# Editing an antibody Fv against the HicA toxin

The target was the HicA toxin of a Corynebacterium toxin-antitoxin system.

Target sequence: MTRGFPTCSYKKIERIVRKYAGDPLRCNGSHCTYESPLNGKRFTLPKRAKDFKTHTVRKILVKDLGLSVEQAIQEVS

Starting Fv, numbered sequentially along each chain: VH: QVQLVQSGAEVKKPGASVKVSCKASGYTFTDYTVNWMRQAPGQGLEWMGWIDSNDLSTTYADKFQGRVTFTLDTSISTAYMELSRLRSDDTAVYYCARTEDDTEDDELTTIWGQGTLVTVSS VL: DVVMTQSPLSLPVTLGQPASISCRSSQSLSNEYVDAVVHWYLQKPGQSPQLLIYEVPYRASGVPDRFSGSGSGTDFTLKISRVEAEDVGVYYCMQESVTPNTFGQGTKLEIK

A model of the two together, with the target as the first chain:
């Protein structure tokens, strides 16, 4: 499978985020806050039924979580 | 909701420098980029580069490398572009544009400032 | 640098009719690993540019659904299903896939 960033469900994104950042620091309703060990950033992941757009998938995995573009694509592929 | 207000028009002589400010107002995110563009009279848009709010890293288009500097003061939400060694073909309207990626709304927003006319004449 | 070539450069349109603007890059902006990053802007007379379509095909917030963007590789298209008077201005595509970012030359849309 060789593709750029896809849309992704919340469930799939959460699984990837937990793989690298572990359990959230806290959750407030549908919003869970994580801290990434890769870059020290805290970010909130909102639970939702609609898939995230490609730019949001990239933002969460690359900017927030700190994966390289290549790593992030591998995780979502 | 978010507005970018740029500093006023400037008239400069060749060889001078100009510094344009770009202040954001309203609710904003902490994770954004500021792009700088210019538009010579009657011409199209030209990208000059960008600055990232997170690490203040900059990328300059090659033709401006060595003459342009971007800075960002996040405490007052203001970006600056300084262009040195001005020449007559630097006469243009200079624009800032701020891009925010909103995970909550799954939206990417880009807002442009009103533009700053810089006239370089002998 | 990637050259973005727009066509047509001048686009007179009758109110209520569709319009289509093409933007072609001098090299592919996408591959099997990375999607193209192409945006569309409108500069109305006397105004600064405004975002219409970001990272094709996504429509910016507040932009009417009569605007749509599509394309990949080297070919990108902006469509307006029914042109209105407020759509007058110069349309620019811009690529952000390859540094430096580059704009097309602009397409002036006007009502005939």

All structures and outcomes here came from comparing computed predictions, not from measurement.

## Trial 1

VH F29S + T103V + L108Q was strongly favored by the calculation and became the best design so far. In CDR-H3, VH Thr103 had rested against target Pro46, Thr56 and Ile60 and hydrogen-bonded to Lys59. Valine packed against all of them without that bond, and a methyl probably suited this largely nonpolar patch better than a hydroxyl. VH Gln108 lay against target His55 as leucine had, VH position 29 stayed off the interface, and VH Asp31 gained a salt bridge to target Lys59. No single edit could take the credit.

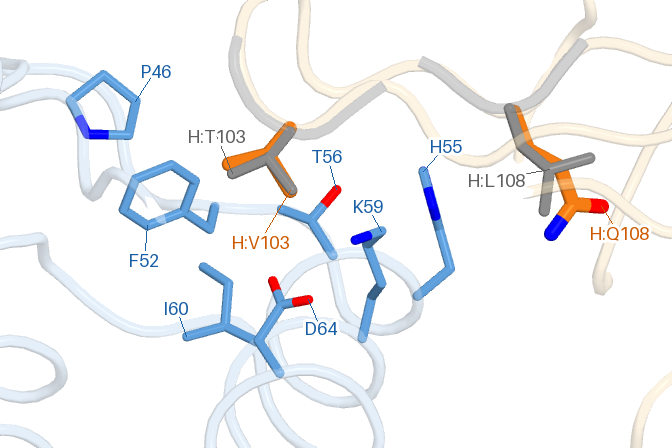
VH T103V + L108Q near target Pro46, His55 and Ile60, with old side chains gray, new ones orange and target residues blue. Each close-up shows one of several predicted models, with close polar atoms joined by dashes; the discussion ignores those that don't recur across predictions.

## Trial 2

The calculation strongly disfavored VH V103T + Q108L. Threonine regained its hydrogen bond to target Lys59 and leucine still met target His55, but VH Asp31 lost its salt bridge. Since VH Ser29 remained, the earlier gain apparently depended on one or both CDR-H3 edits.

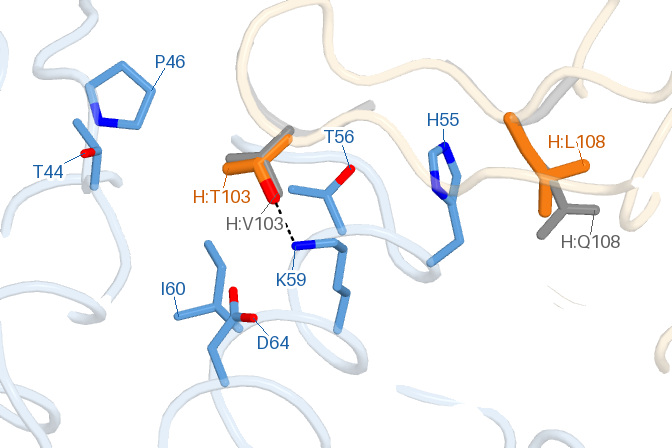
VH V103T + Q108L near target Pro46, His55 and Lys59.

## Trial 3

VH V103K + VL Y54R was heavily disfavored. No reliable pose emerged, so only the old contacts offered clues. Lysine would replace a valine packed against target Lys59, and arginine a framework tyrosine bonded to target Lys53, making charge repulsion plausible at both sites.

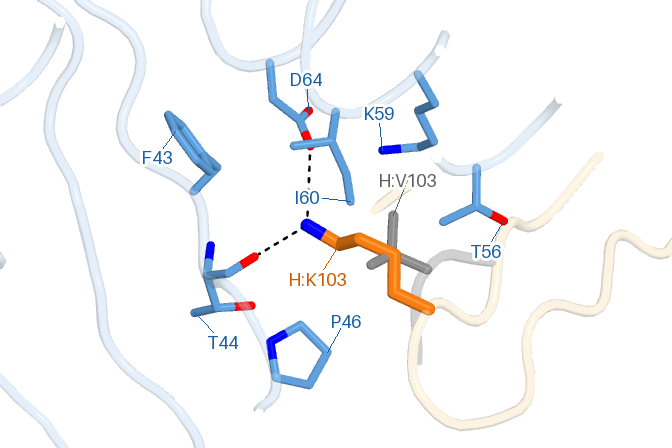
VH V103K near target Pro46, Lys59 and Ile60.

## Trial 4

VH V103D + VL E32I + VL Y33F was also disfavored by a wide margin, and the Fv could not be placed with confidence. VL Glu32 had made no lasting contact and VL Tyr33 only grazed target Gly4. The likelier cause was the cost of burying a carboxylate against target Pro46 and Ile60.

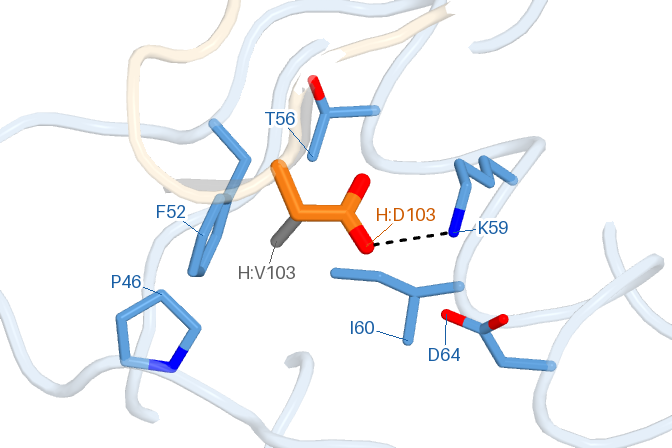
VH V103D near target Pro46, Thr56 and Ile60.

## Trial 5

The calculation came down firmly against VH E104H + VL Y33L + VL Y58H. VH His104 preserved the hydrogen bond and packing with target His31, and VL His58 still lay against target Lys53. VL Leu33 packed against target Ile73, where tyrosine had merely brushed Gly4. These contacts did not explain the loss.

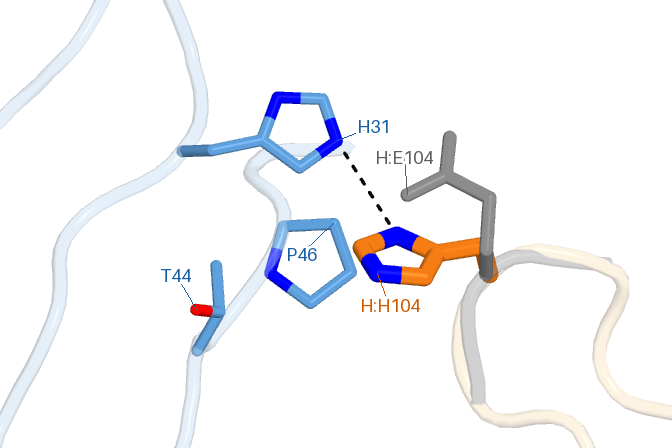
VH E104H beside target His31, Thr44 and Pro46.

## Trial 6

VH D106T + VL E32I was strongly disfavored and gave no dependable pose. VH Asp106 had nestled among target Arg48, Phe52 and Lys53, forming a salt bridge to Arg48 and hydrogen bonds to Thr56 and the Lys53 backbone. Neutral, branched threonine probably could not sustain that network, although the edit at noncontacting VL Glu32 may have contributed.

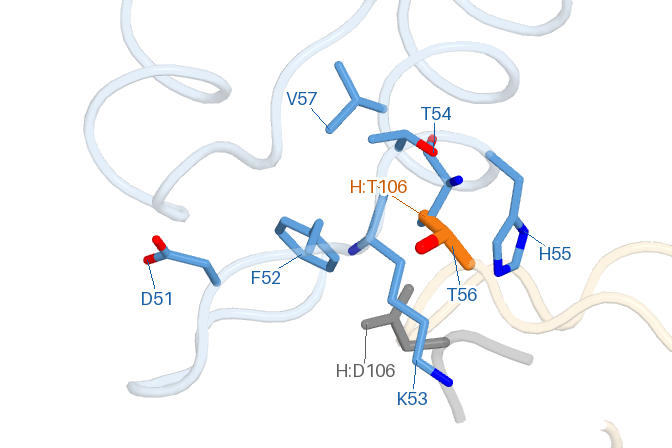
VH D106T, laid onto the earlier design's pose, near target Phe52, Lys53 and Thr56.

## Trial 7

VH E107D was essentially neutral and was not kept. In the best design so far, VH Glu107 only skimmed target Lys53 and His55. Aspartate retained the charge and made similarly light contact, also with target Thr56, so there was apparently little to lose.

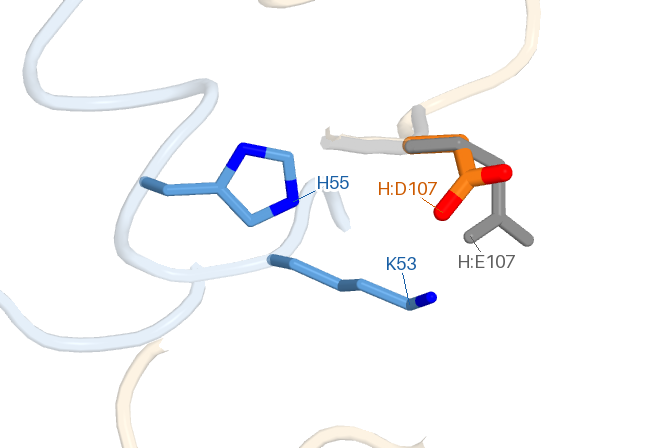
VH E107D beside target Lys53 and His55.

## Trial 8

The calculation favored VH N54Q + VL D35N, and both edits were carried forward. Both old side chains had made only glancing contacts. The longer VH Gln54 reached target Lys41 with a hydrogen bond, while VL Asn35 bonded to the backbone of target Phe5 and packed against Thr54. Unlike aspartate, an amide side chain can donate a hydrogen bond, which may have helped beside exposed backbone. Neighboring VL Val34 also gained packing against target Ile73.

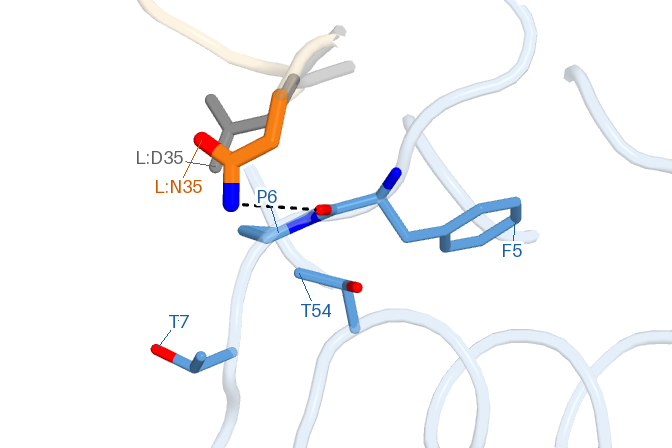
VL D35N near target Phe5 and Thr54, with the old binder laid onto the new pose.

## Trial 9

VL N35D + Y58W was disfavored. Aspartate gave up the bond to the target Phe5 backbone. Tryptophan kept contact with target Lys53 and still bonded to Thr54, but traded packing against His55 for Thr7. The result was consistent with a useful VL Asn35 without isolating it.

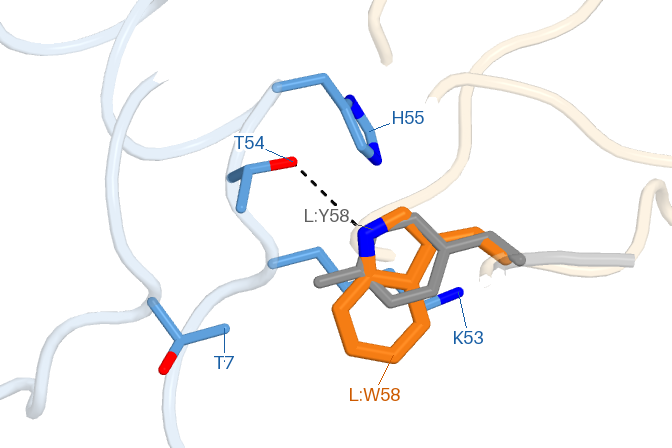
VL Y58W among target Thr7, Lys53, Thr54 and His55.

## Trial 10

On its own, VH E107Y was disfavored by the calculation. In the best design so far, VH Glu107 now formed a salt bridge with target Lys53. Tyrosine lost it and only brushed target His55 and Thr56, suggesting that charge was worth more here than aromatic surface.

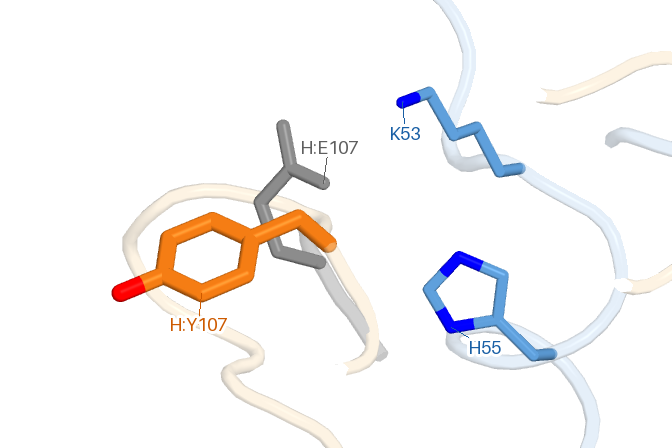
VH E107Y beside target Lys53 and His55.

## Trial 11

VH E104D + VL Y54M proved strongly disfavored. The shorter acid still bonded to target His31 but no longer packed against it. VL Tyr54 had bonded to target Lys53 and His55 and leaned on the latter, whereas methionine, lacking both ring and hydroxyl, made no stable contact. VL Tyr58 also lost its packing against target His55, so thinner coverage of either histidine could have mattered.

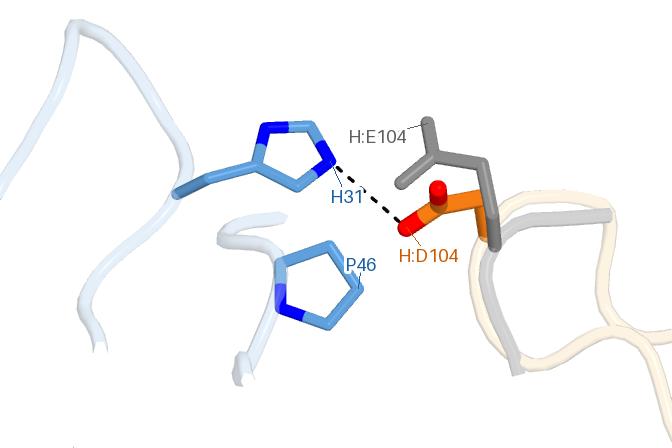
VH E104D beside target His31 and Pro46.

## Trial 12

The calculation heavily disfavored VH V103R + VL N35L + VL T99L and yielded no trustworthy pose. Arginine was probably too large and too positive for the valine's site by target Lys59 and Ile60. Leucine could not reproduce the side-chain hydrogen bonding of VL Asn35, while VL Thr99 had no persistent contact to lose.

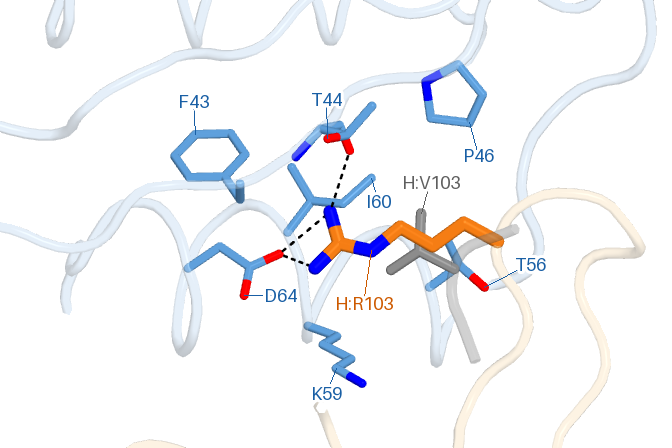
VH V103R near target Pro46, Lys59 and Ile60.

## Trial 13

VH Q54G + VL Y58S was sharply disfavored. Glycine removed the bond to target Lys41. Serine only grazed target Lys53, where tyrosine had covered Lys53 and His55 and bonded to the Thr54 backbone. The VH Glu107 salt bridge and VL Val34 contact with target Ile73 disappeared too. New links from VH Asp31 to target Lys41 and from VL Glu55 to the target His55 backbone evidently did not compensate.

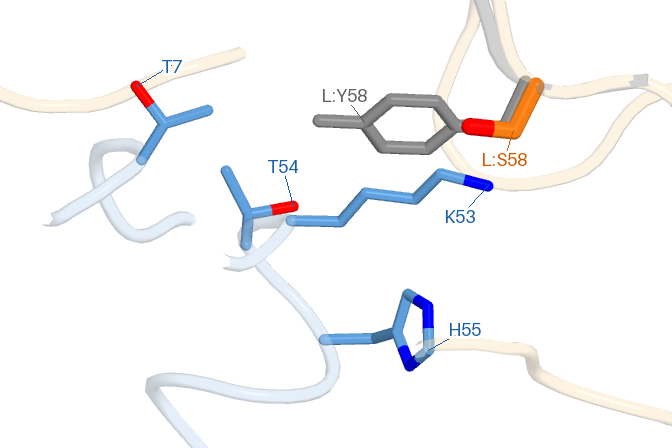
VL Y58S near target Lys53, Thr54 and His55.

## Trial 14

By a large margin, the calculation disfavored VH Q108T + VL V98K. Threonine exchanged packing against target His55 for a hydrogen bond, and lysine lost valine's faint contact with target Met1. Reduced packing or added positive charge near a basic target might have been responsible, but these modest changes did not explain so large a loss.

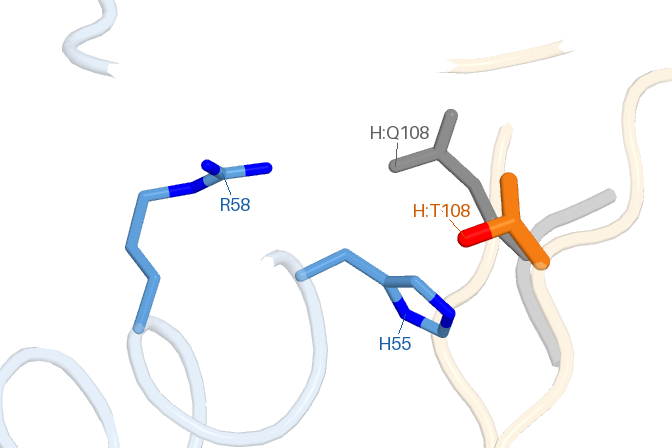
VH Q108T beside target His55 and Arg58.

## Trial 15

VL V34T + Y54H was neither favored nor disfavored, and was not retained. Histidine kept the packing against target His55 but lost tyrosine's hydrogen bonds. Threonine stayed against target Ile73 and met Arg3 instead of Gly4, while VL Glu96 and Thr99 gained bonds to the backbone of target Thr2 and Met1, respectively. Gains at the target's N terminus may have offset the lost bonds.

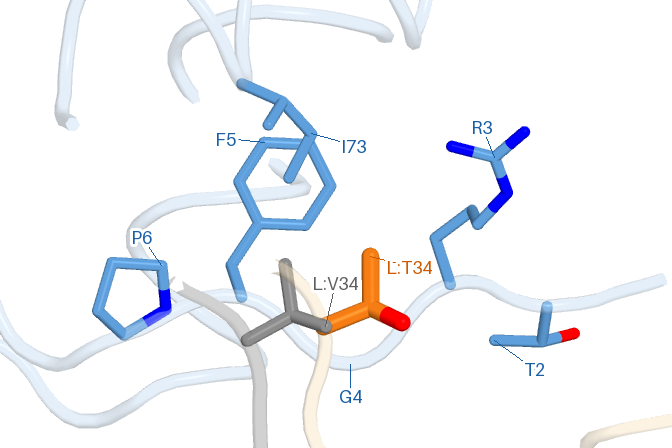
VL V34T near target Arg3, Gly4 and Ile73.

## Trial 16

VH E107D + VH Q108L + VL N35A was strongly disfavored. The shorter acid lost the salt bridge to target Lys53, a contact absent when that edit had been neutral. Alanine lost the bond to target Phe5 and the packing against Thr54. VH Leu108 still lay against target His55, but VL Tyr58 no longer did. Several losses probably added up.

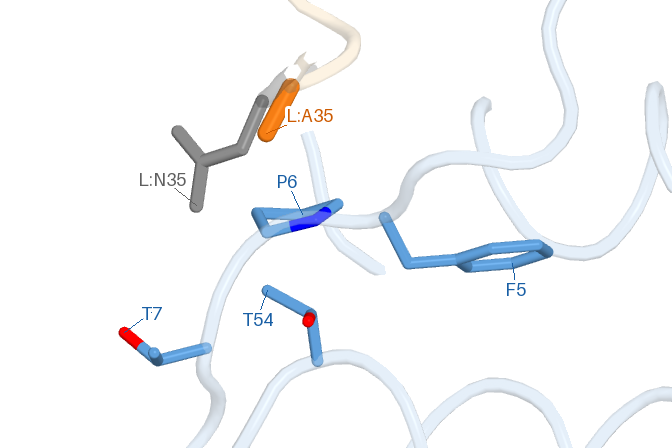
VL N35A near target Phe5, Pro6 and Thr54.

## Trial 17

VL V34F was favored by the calculation and was kept. Valine had packed against target Gly4 and Ile73, whereas phenylalanine lay against Arg3 and Ile73. VL Glu96 gained a backbone-to-backbone hydrogen bond with target Thr2, and VL Thr99 bonded to the target Met1 backbone. The broad ring may have helped settle the target's N terminus against CDR-L3, although the same bonds had appeared in the threonine variant and so did not require an aromatic residue.

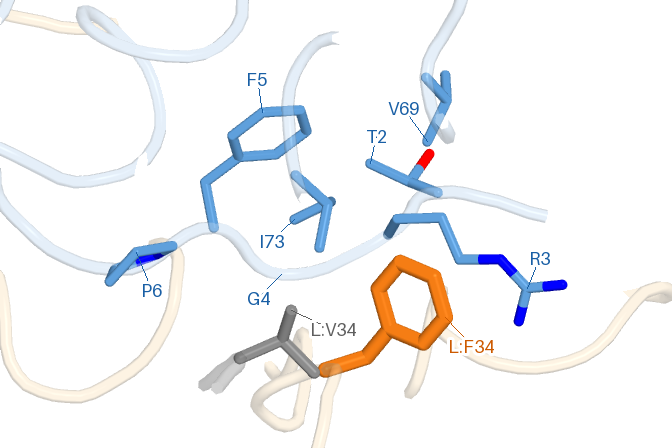
VL V34F near target Thr2, Arg3 and Ile73.

## What the predictions favor

The best design overall came from trial 17 and was strongly favored over the start. It carried VH F29S + N54Q + T103V + L108Q and VL V34F + D35N, and its interface was predicted with confidence.

Final sequence: VH: QVQLVQSGAEVKKPGASVKVSCKASGYTSTDYTVNWMRQAPGQGLEWMGWIDSQDLSTTYADKFQGRVTFTLDTSISTAYMELSRLRSDDTAVYYCARTEDDVEDDEQTTIWGQGTLVTVSS VL: DVVMTQSPLSLPVTLGQPASISCRSSQSLSNEYFNAVVHWYLQKPGQSPQLLIYEVPYRASGVPDRFSGSGSGTDFTLKISRVEAEDVGVYYCMQESVTPNTFGQGTKLEIK

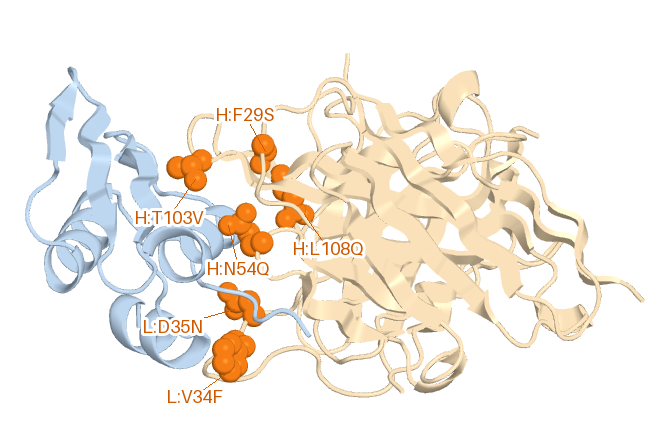
The final complex, with the target pale blue, the binder pale orange and side chains that differ from the start as orange spheres.

The predictions favored an acidic CDR-H3 built around a small nonpolar residue. VH Val103 fitted against target Pro46 and Ile60, VH Asp106 and Glu107 paired with target Arg48 and Lys53, and VH Glu104 reached target His31. Target His55 was surrounded by VH Asp101 and Gln108 and by VL Tyr54, Glu55 and Tyr58, combining hydrogen bonds with ring packing. At the edges, the preferred designs had amides at VH 54 and VL 35, for target Lys41 and the Phe5 backbone, and a large hydrophobic side chain at VL 34, for target Arg3 and Ile73.

The predictions argued against either charge at VH 103, removing the acids at VH 106 and 107, and replacing VL Tyr54 or Tyr58 with nonaromatic residues. Only the preferences at VH 107 and VL 34 rested on single edits; the others were inferred from combined edits and modelled contacts.